A surface rich in carboxylates poses a chemical problem: water already solvates it well, so a binder must repay the cost of pushing that water aside. Our target, a bacterial cyclic nucleotide-binding domain-containing protein, presents such a site. Its loops and helices carry several acidic side chains, mixed with an arginine, prolines and exposed backbone. The binder is a nanobody, and both chains are numbered sequentially as shown, with no antibody numbering scheme.

Target: MKQELGLLHYLDAAEVDQIGCYFARRVATEGEVLWQEGDPCDYLAFITAGRIEVKKQTEFPGRQVIVGIYGPGSIAGELCIVDGEPRAVTAVAVEPTTLITLTRTELDRLLDEHPRVGGHFLQGILGRVSLRLRKSFDRLAELF

Starting nanobody: EVQLVESGGGLVQAGGSLRLSCVASGIISSNSIMAWYRQPPGNERDWVATIIGSIGTYADSVKGRFTVSRDNAKNTLYLQMNSLEPEDTATYYCWDSSNSIWGQGTLVTVSS

The predicted pose of the binder on its target:
Amino acid sequence: MKQELGLLHYLDAAEVDQIGCYFARRVATEGEVLWQEGDPCDYLAFITAGRIEVKKQTEFPGRQVIVGIYGPGSIAGELCIVDGEPRAVTAVAVEPTTLITLTRTELDRLLDEHPRVGGHFLQGILGRVSLRLRKSFDRLAELF
Amino acid sequence: EVQLVESGGGLVQAGGSLRLSCVASGIISSNSIMAWYRQPPGNERDWVATIIGSIGTYADSVKGRFTVSRDNAKNTLYLQMNSLEPEDTATYYCWDSSNSIWGQGTLVTVSS
């Protein structure tokens, strides 16, 4: 728990201790579907061990393509838990996988009960999103 | 225990309008994300719209025609549907993220 949350850079060890109770551990078995494309997004997840394939439906019904692999250090649902849009991909554990999860309900409680620490947590999430966006700008600049 | 009950569905001609309501029978946080989904006959459930606070976001197929809103004092989520098309025919469901619950749905039929 502490090491995984500390990767967000805006939380110190004392802050992680304060909010750890809002998170839950989940173990997924090989072949377990974590969510399907189009499902409502009601939790975010940090991958701490194992592998998850993410798949997107093609234009041909019943045919999916693998569009990514999540491993240790990956986070999923950090955008959709905030914007309320549905899951963009189907996620399947392809080996035994350990997750740390935060439901929307628990996120709301964390922000209400510990607003400063919750703010730092959200800053960490925003930092990750900002890095991904800046890399996308760099790729677009290379195309022009 | 929180329950969601949709209403306002019915038969309407293409080009017409309907307003759907979703009433919650318990406490829903004013910060909760609420959404509308729909299930066309014989098809999977599709996302329609989401509201966070006063900000609505929409599926491309309904942008400019549908408006989501909520009245926290009445514990009610609304979907205003204008310029209805036969493809909008579906059972419409509301969803609440904080409790992870669905309503029972209300049928909308749009005739050509």

All structures and binding effects here are model predictions, and none is an experimental finding.

In the starting complex, the nanobody's Y37, W95 and W102 gather around target P40, while its W47 lies against target E85 and P86. Binder I33, T50 and I52 cover the stretch at target D83 and G84, with I33 also reaching R104. Polar residues in CDR1 and CDR3 form hydrogen bonds with target D42, R104, T105 and D108. Each design is built on the best design so far and compared with it.

## Design 1: S97->T

Our model estimates that S97->T leaves binding about unchanged. In CDR3, S97 only grazes target R104 and T105. Threonine keeps the hydroxyl and adds a methyl group, and it rests against target D42 and R104. There seems to be room for the extra carbon, but a new contact need not bring a net gain. The starting design stays.

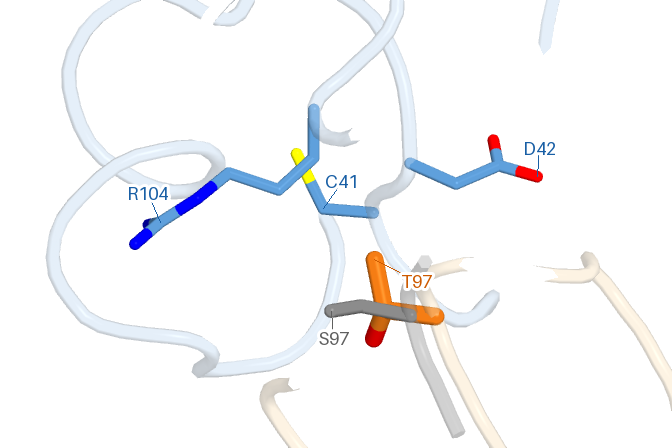
S97->T near target C41, D42 and R104, with the old side chain gray, the new one orange and target residues blue. Each close-up shows one of several predicted models, with close polar atoms joined by dashes; some don't hold up in repeat predictions, and the text doesn't count them.

## Design 2: S98->N

S98->N yields a binder predicted to grip the target less firmly. Serine at this CDR3 position makes hydrogen bonds to a target helix, reaching T105 through its backbone and D108 through its side chain. With asparagine, the model cannot place the nanobody reliably, so we have no new contacts to read. An amide can donate hydrogen bonds too, but it may be too long or differently oriented for a spot that suits a small hydroxyl. We keep serine.

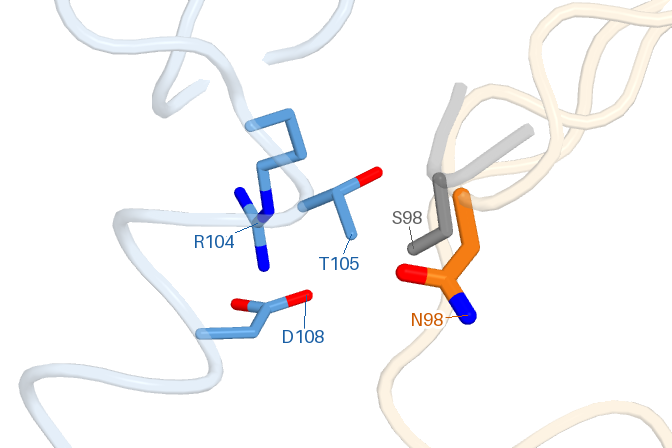
S98->N beside target R104, T105 and D108.

## Design 3: S98->Y

The predicted affinity of the S98->Y variant comes out behind that of the starting design. Tyrosine offers a hydroxyl, but at the far end of a large ring, and no trustworthy complex emerges. Plausibly the ring cannot fit where serine approaches target T105 and D108. The right functional group also has to sit at the right distance from the backbone. Serine stays.

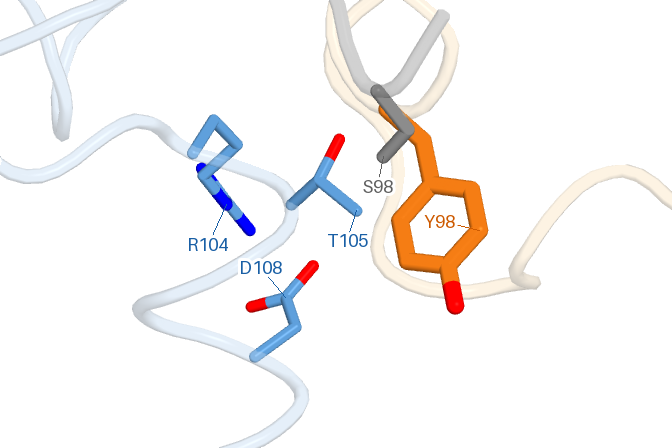
S98->Y with target R104, T105 and D108.

## Design 4: I33->Y/W95->I

The model estimates that I33->Y/W95->I diminishes binding. In CDR1, I33 lies against target G84 and R104, and in CDR3, W95 covers target P40 and D42. The variant's binding geometry is uncertain. Tyrosine could crowd the first site, while isoleucine gives up the flat ring that suits a proline at the second. Either or both could be responsible, and neither is kept.

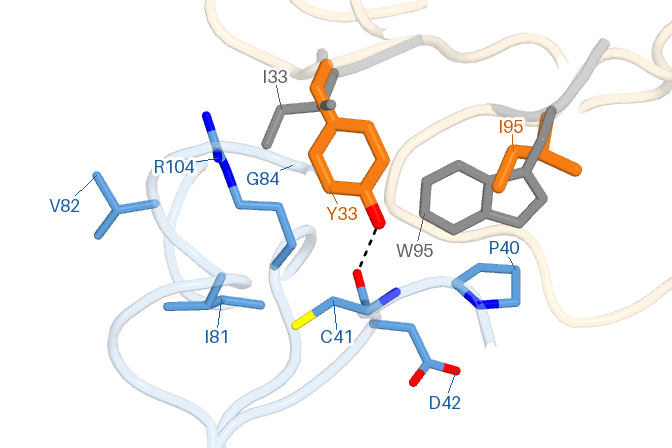
I33->Y/W95->I among target P40, C41, D42, I81, V82, G84 and R104.

## Design 5: S97->T/S100->G

S97->T/S100->G gives a binder expected to hold the target less firmly. Before the change, S97 lightly brushes target R104 and T105, and S100, also in CDR3, hydrogen bonds to target D42. Afterwards the model finds no convincing placement. Since S97->T alone was about neutral, suspicion falls on glycine, which removes the hydroxyl and makes the loop more flexible, although the mutations could also interact. Both are dropped.

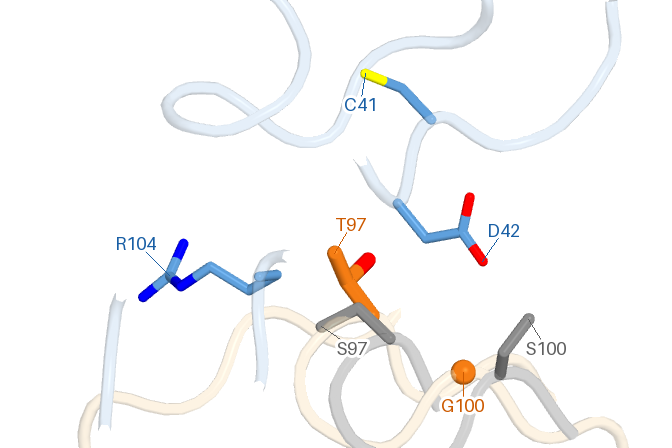
S97->T/S100->G near target C41, D42 and R104.

## Design 6: I33->L/T50->N

In predicted affinity, I33->L/T50->N falls behind the best design so far. Both original residues touch target G84, and T50, in CDR2, also hydrogen bonds to its backbone. The new contacts cannot be read with confidence. Glycine has no side chain, so a binder can come very close to it, and moving the branch point of both side chains outward may spoil that fit. We cannot divide the effect between them, and we keep neither.

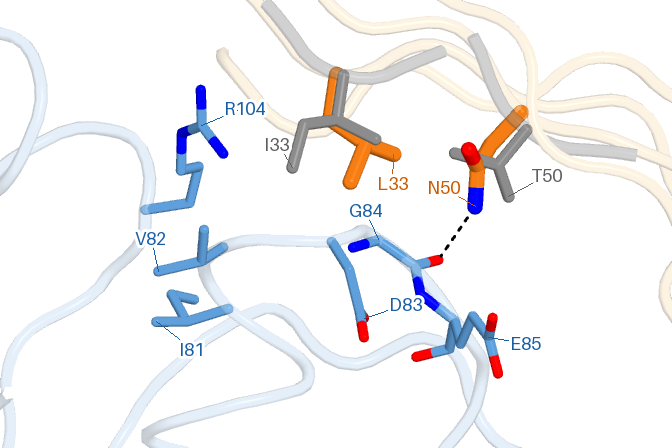
I33->L/T50->N with target I81, V82, D83, G84, E85 and R104.

## Design 7: T50->P/S98->T

Our model estimates that T50->P/S98->T makes little difference to binding. P50 still rests on target G84 but has no hydroxyl for the hydrogen bond. T98 retains the backbone bond to target T105 and loses the bond to D108. Elsewhere, binder S97 gains a backbone bond to T105, and binder W47 loses contact with E85.

Neither lost hydrogen bond appears indispensable, at least in this combination. Compact replacements may preserve enough of the shape for other contacts to compensate. The starting design remains our reference.

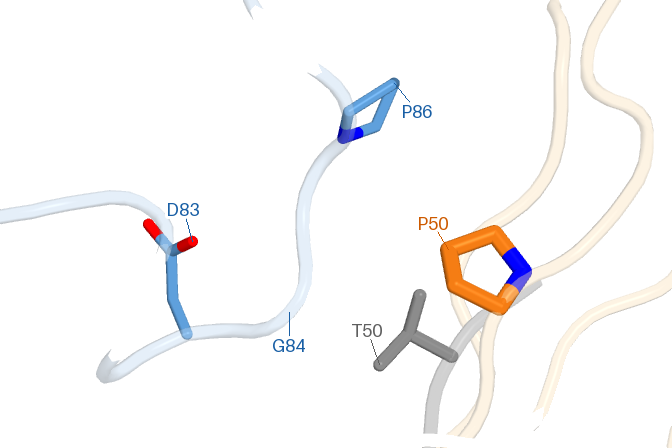
T50->P beside target D83, G84 and P86.

## Design 8: N31->R/I52->Q

N31->R/I52->Q yields a binder predicted to grip about as firmly as the starting design. In CDR1, R31 keeps the backbone hydrogen bond that N31 made to target R104 and adds a salt bridge to target D112. In CDR2, Q52 trades isoleucine's packing against target D83 for a hydrogen bond to the backbone of V82.

Why no gain? Exposed polar contacts compete with water and can be worth little, or one mutation may offset the other. The pair is not carried forward.

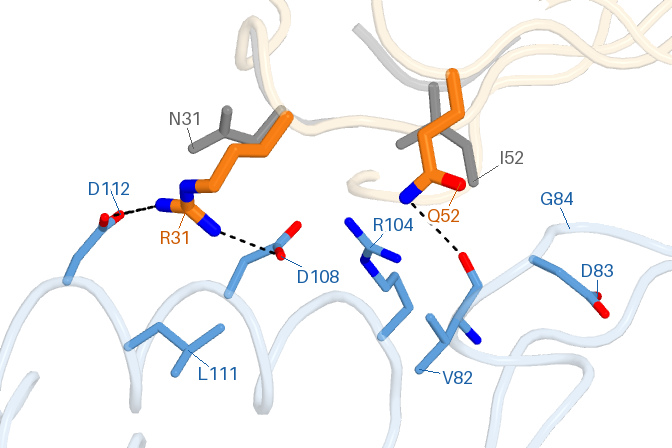
N31->R/I52->Q with target V82, D83, G84, R104, D108, L111 and D112.

## Design 9: N31->R/T57->R

The computed affinity of N31->R/T57->R comes out ahead of the starting design's. R31 again holds target R104 through its backbone and pairs with D112. In CDR2, T57 only skimmed target E85, whereas R57 forms a salt bridge with it, lies along both D83 and E85, and hydrogen bonds to the D83 backbone.

Arginine suits an acidic loop because it combines reach, positive charge and several hydrogen bond donors. Comparison with design 8 points toward R57, but that design also changed position 52, and neither arginine is tested alone. We carry both forward as the best design so far.

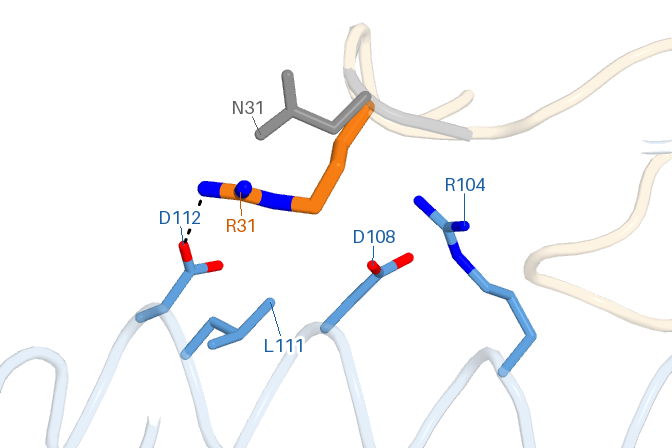
N31->R with target R104, D108, L111 and D112.

## Design 10: I33->Y/R57->Y

The model estimates that I33->Y/R57->Y greatly diminishes binding, and it gives no dependable arrangement of the complex. Tyrosine at 57 lacks the charge that paired with target E85. Tyrosine at 33 again puts a ring where isoleucine fitted against target G84 and R104. Lost charge pairing and crowding may both contribute, so we retain I33 and R57.

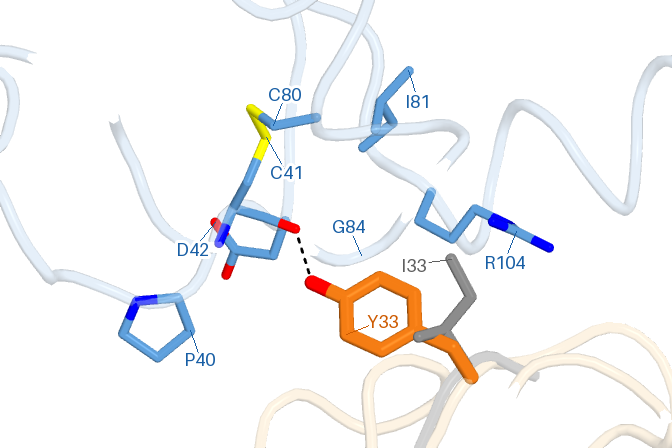
I33->Y among target P40, C41, D42, C80, I81, G84 and R104.

## Design 11: I33->H/S100->G

I33->H/S100->G produces a binder expected to grip less firmly than the best design so far. The model is unsure where this variant sits. Histidine brings a polar ring to isoleucine's place by target G84 and R104, and glycine again removes the hydroxyl that bonded to target D42. Every design that alters I33 has lost predicted affinity, but always with a second mutation, so the case for isoleucine is circumstantial. Neither mutation is kept.

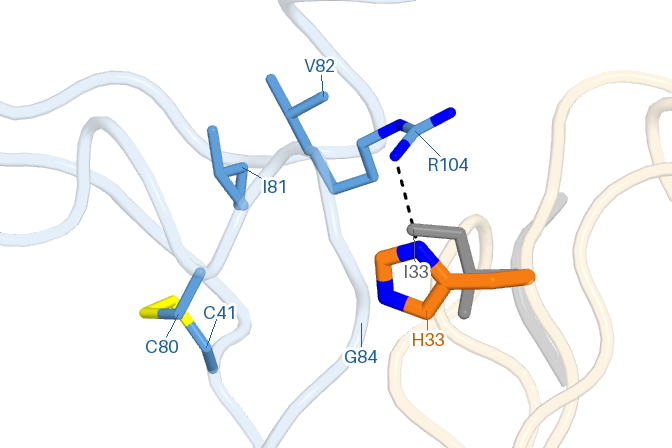
I33->H near target C41, C80, I81, V82, G84 and R104.

## Design 12: N99->Q

The predicted affinity of the N99->Q variant comes out ahead of the best design so far. In CDR3, N99 had only a marginal contact with target T105, and glutamine, one methylene longer, has no persistent contact with the target. The contacts therefore do not explain the gain, though an effect on loop shape is conceivable. Q99 joins the two arginines.

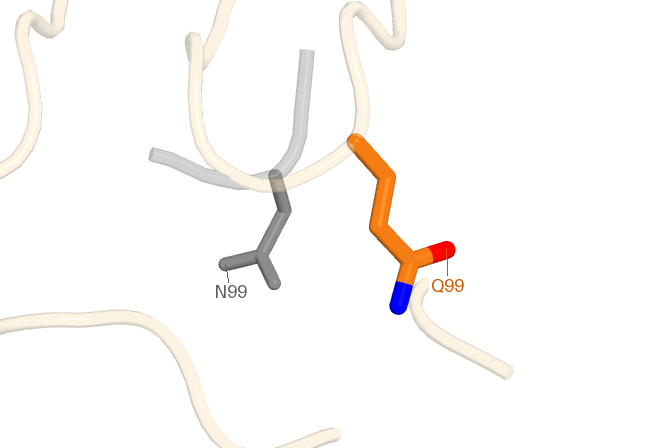
N99->Q, with no target residue close enough to be drawn.

## Design 13: S98->V

Our model estimates that S98->V weakens binding sharply. In the best design so far, S98 keeps its backbone bond to target T105 but no longer bonds to D108. Valine has the same backbone, yet the complex becomes uncertain. Compare threonine, which is nearly the same shape and was tolerated in design 7, albeit in a different context. Together with the asparagine and tyrosine results, this suggests that the position needs both small size and polarity, perhaps because it lies close to a charged helix. S98 stays.

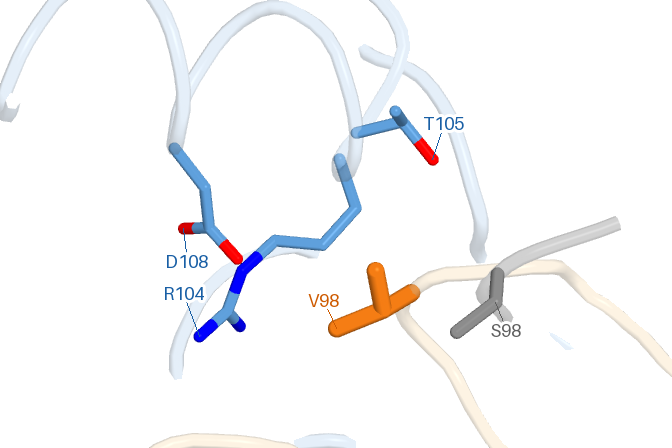
S98->V beside target R104, T105 and D108.

## Design 14: I52->V/G56->A

I52->V/G56->A yields a binder predicted to grip more firmly than the best design so far. Both positions are in CDR2. I52 leaned on target D83, while the shorter valine only lightly touches V82, D83, G84 and R104. Position 56 makes no lasting target contact as either glycine or alanine. Over in CDR3, binder S97 now settles against target R104.

Trimming position 52 may let the nanobody seat differently, and alanine may stiffen the loop, but the pair does not separate these possibilities. We carry both forward.

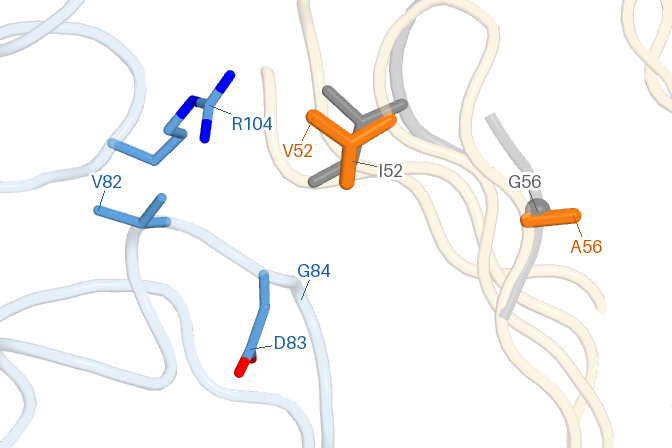
I52->V/G56->A with target V82, D83, G84 and R104.

## Design 15: S29->H/W95->L

In computed affinity, S29->H/W95->L comes out far behind the best design so far. In CDR1, position 29 exchanges a faint contact with target D108 for a faint one with D112. L95 still meets target P40 but loses tryptophan's contact with D42. Packing against target R104 also shifts from binder S97 to S98. Losing the broad indole ring is a plausible cause, consistent with design 4, although histidine may contribute. Both mutations are dropped.

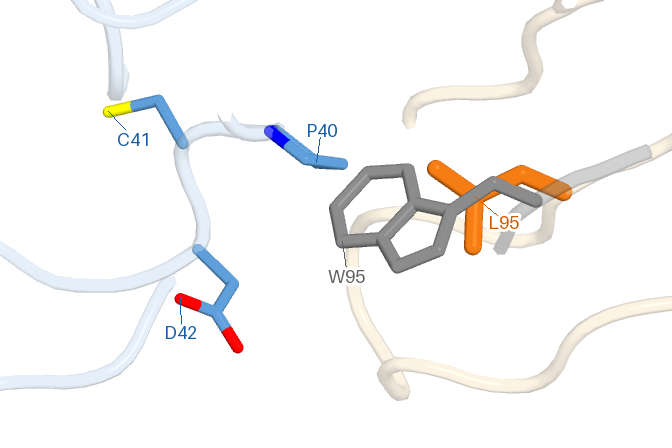
W95->L near target P40, C41 and D42.

## What the target asks of a binder

The best design overall is design 14, which carries N31->R/I52->V/G56->A/T57->R/N99->Q. Its predicted binding is far better than that of the starting nanobody, and the model is moderately confident of its interface.

Final nanobody: EVQLVESGGGLVQAGGSLRLSCVASGIISSRSIMAWYRQPPGNERDWVATIVGSIARYADSVKGRFTVSRDNAKNTLYLQMNSLEPEDTATYYCWDSSQSIWGQGTLVTVSS

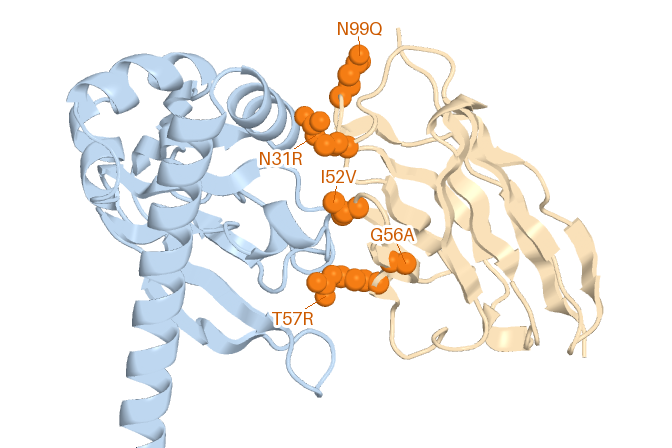
The whole final complex, with the target pale blue, the binder pale orange and side chains that differ from the start as orange spheres.

The predictions favor long, positive side chains that reach the target's acidic groups, with binder R31 meeting D112 and R57 meeting E85. They favor keeping the aromatic residues: binder Y37, W95 and W102 around target P40, and W47 against E85 and P86. Of these, only W95 was varied, and never alone.

Near target G84, the predictions favor compact side chains, with isoleucine at binder position 33, threonine or possibly proline at 50, and valine at 52 in company with A56. In CDR3 they favor small hydroxyl residues, with S97 and S98 approaching target T105 through their backbones and S100 bonding to D42. Q99 is favored for reasons the contacts leave open.

They argue most directly against larger or purely nonpolar side chains at binder position 98. With the caution due to paired mutations, they also argue against rings or leucine at 33, aliphatic replacements for W95, glycine at 100 and giving up the charge at 57.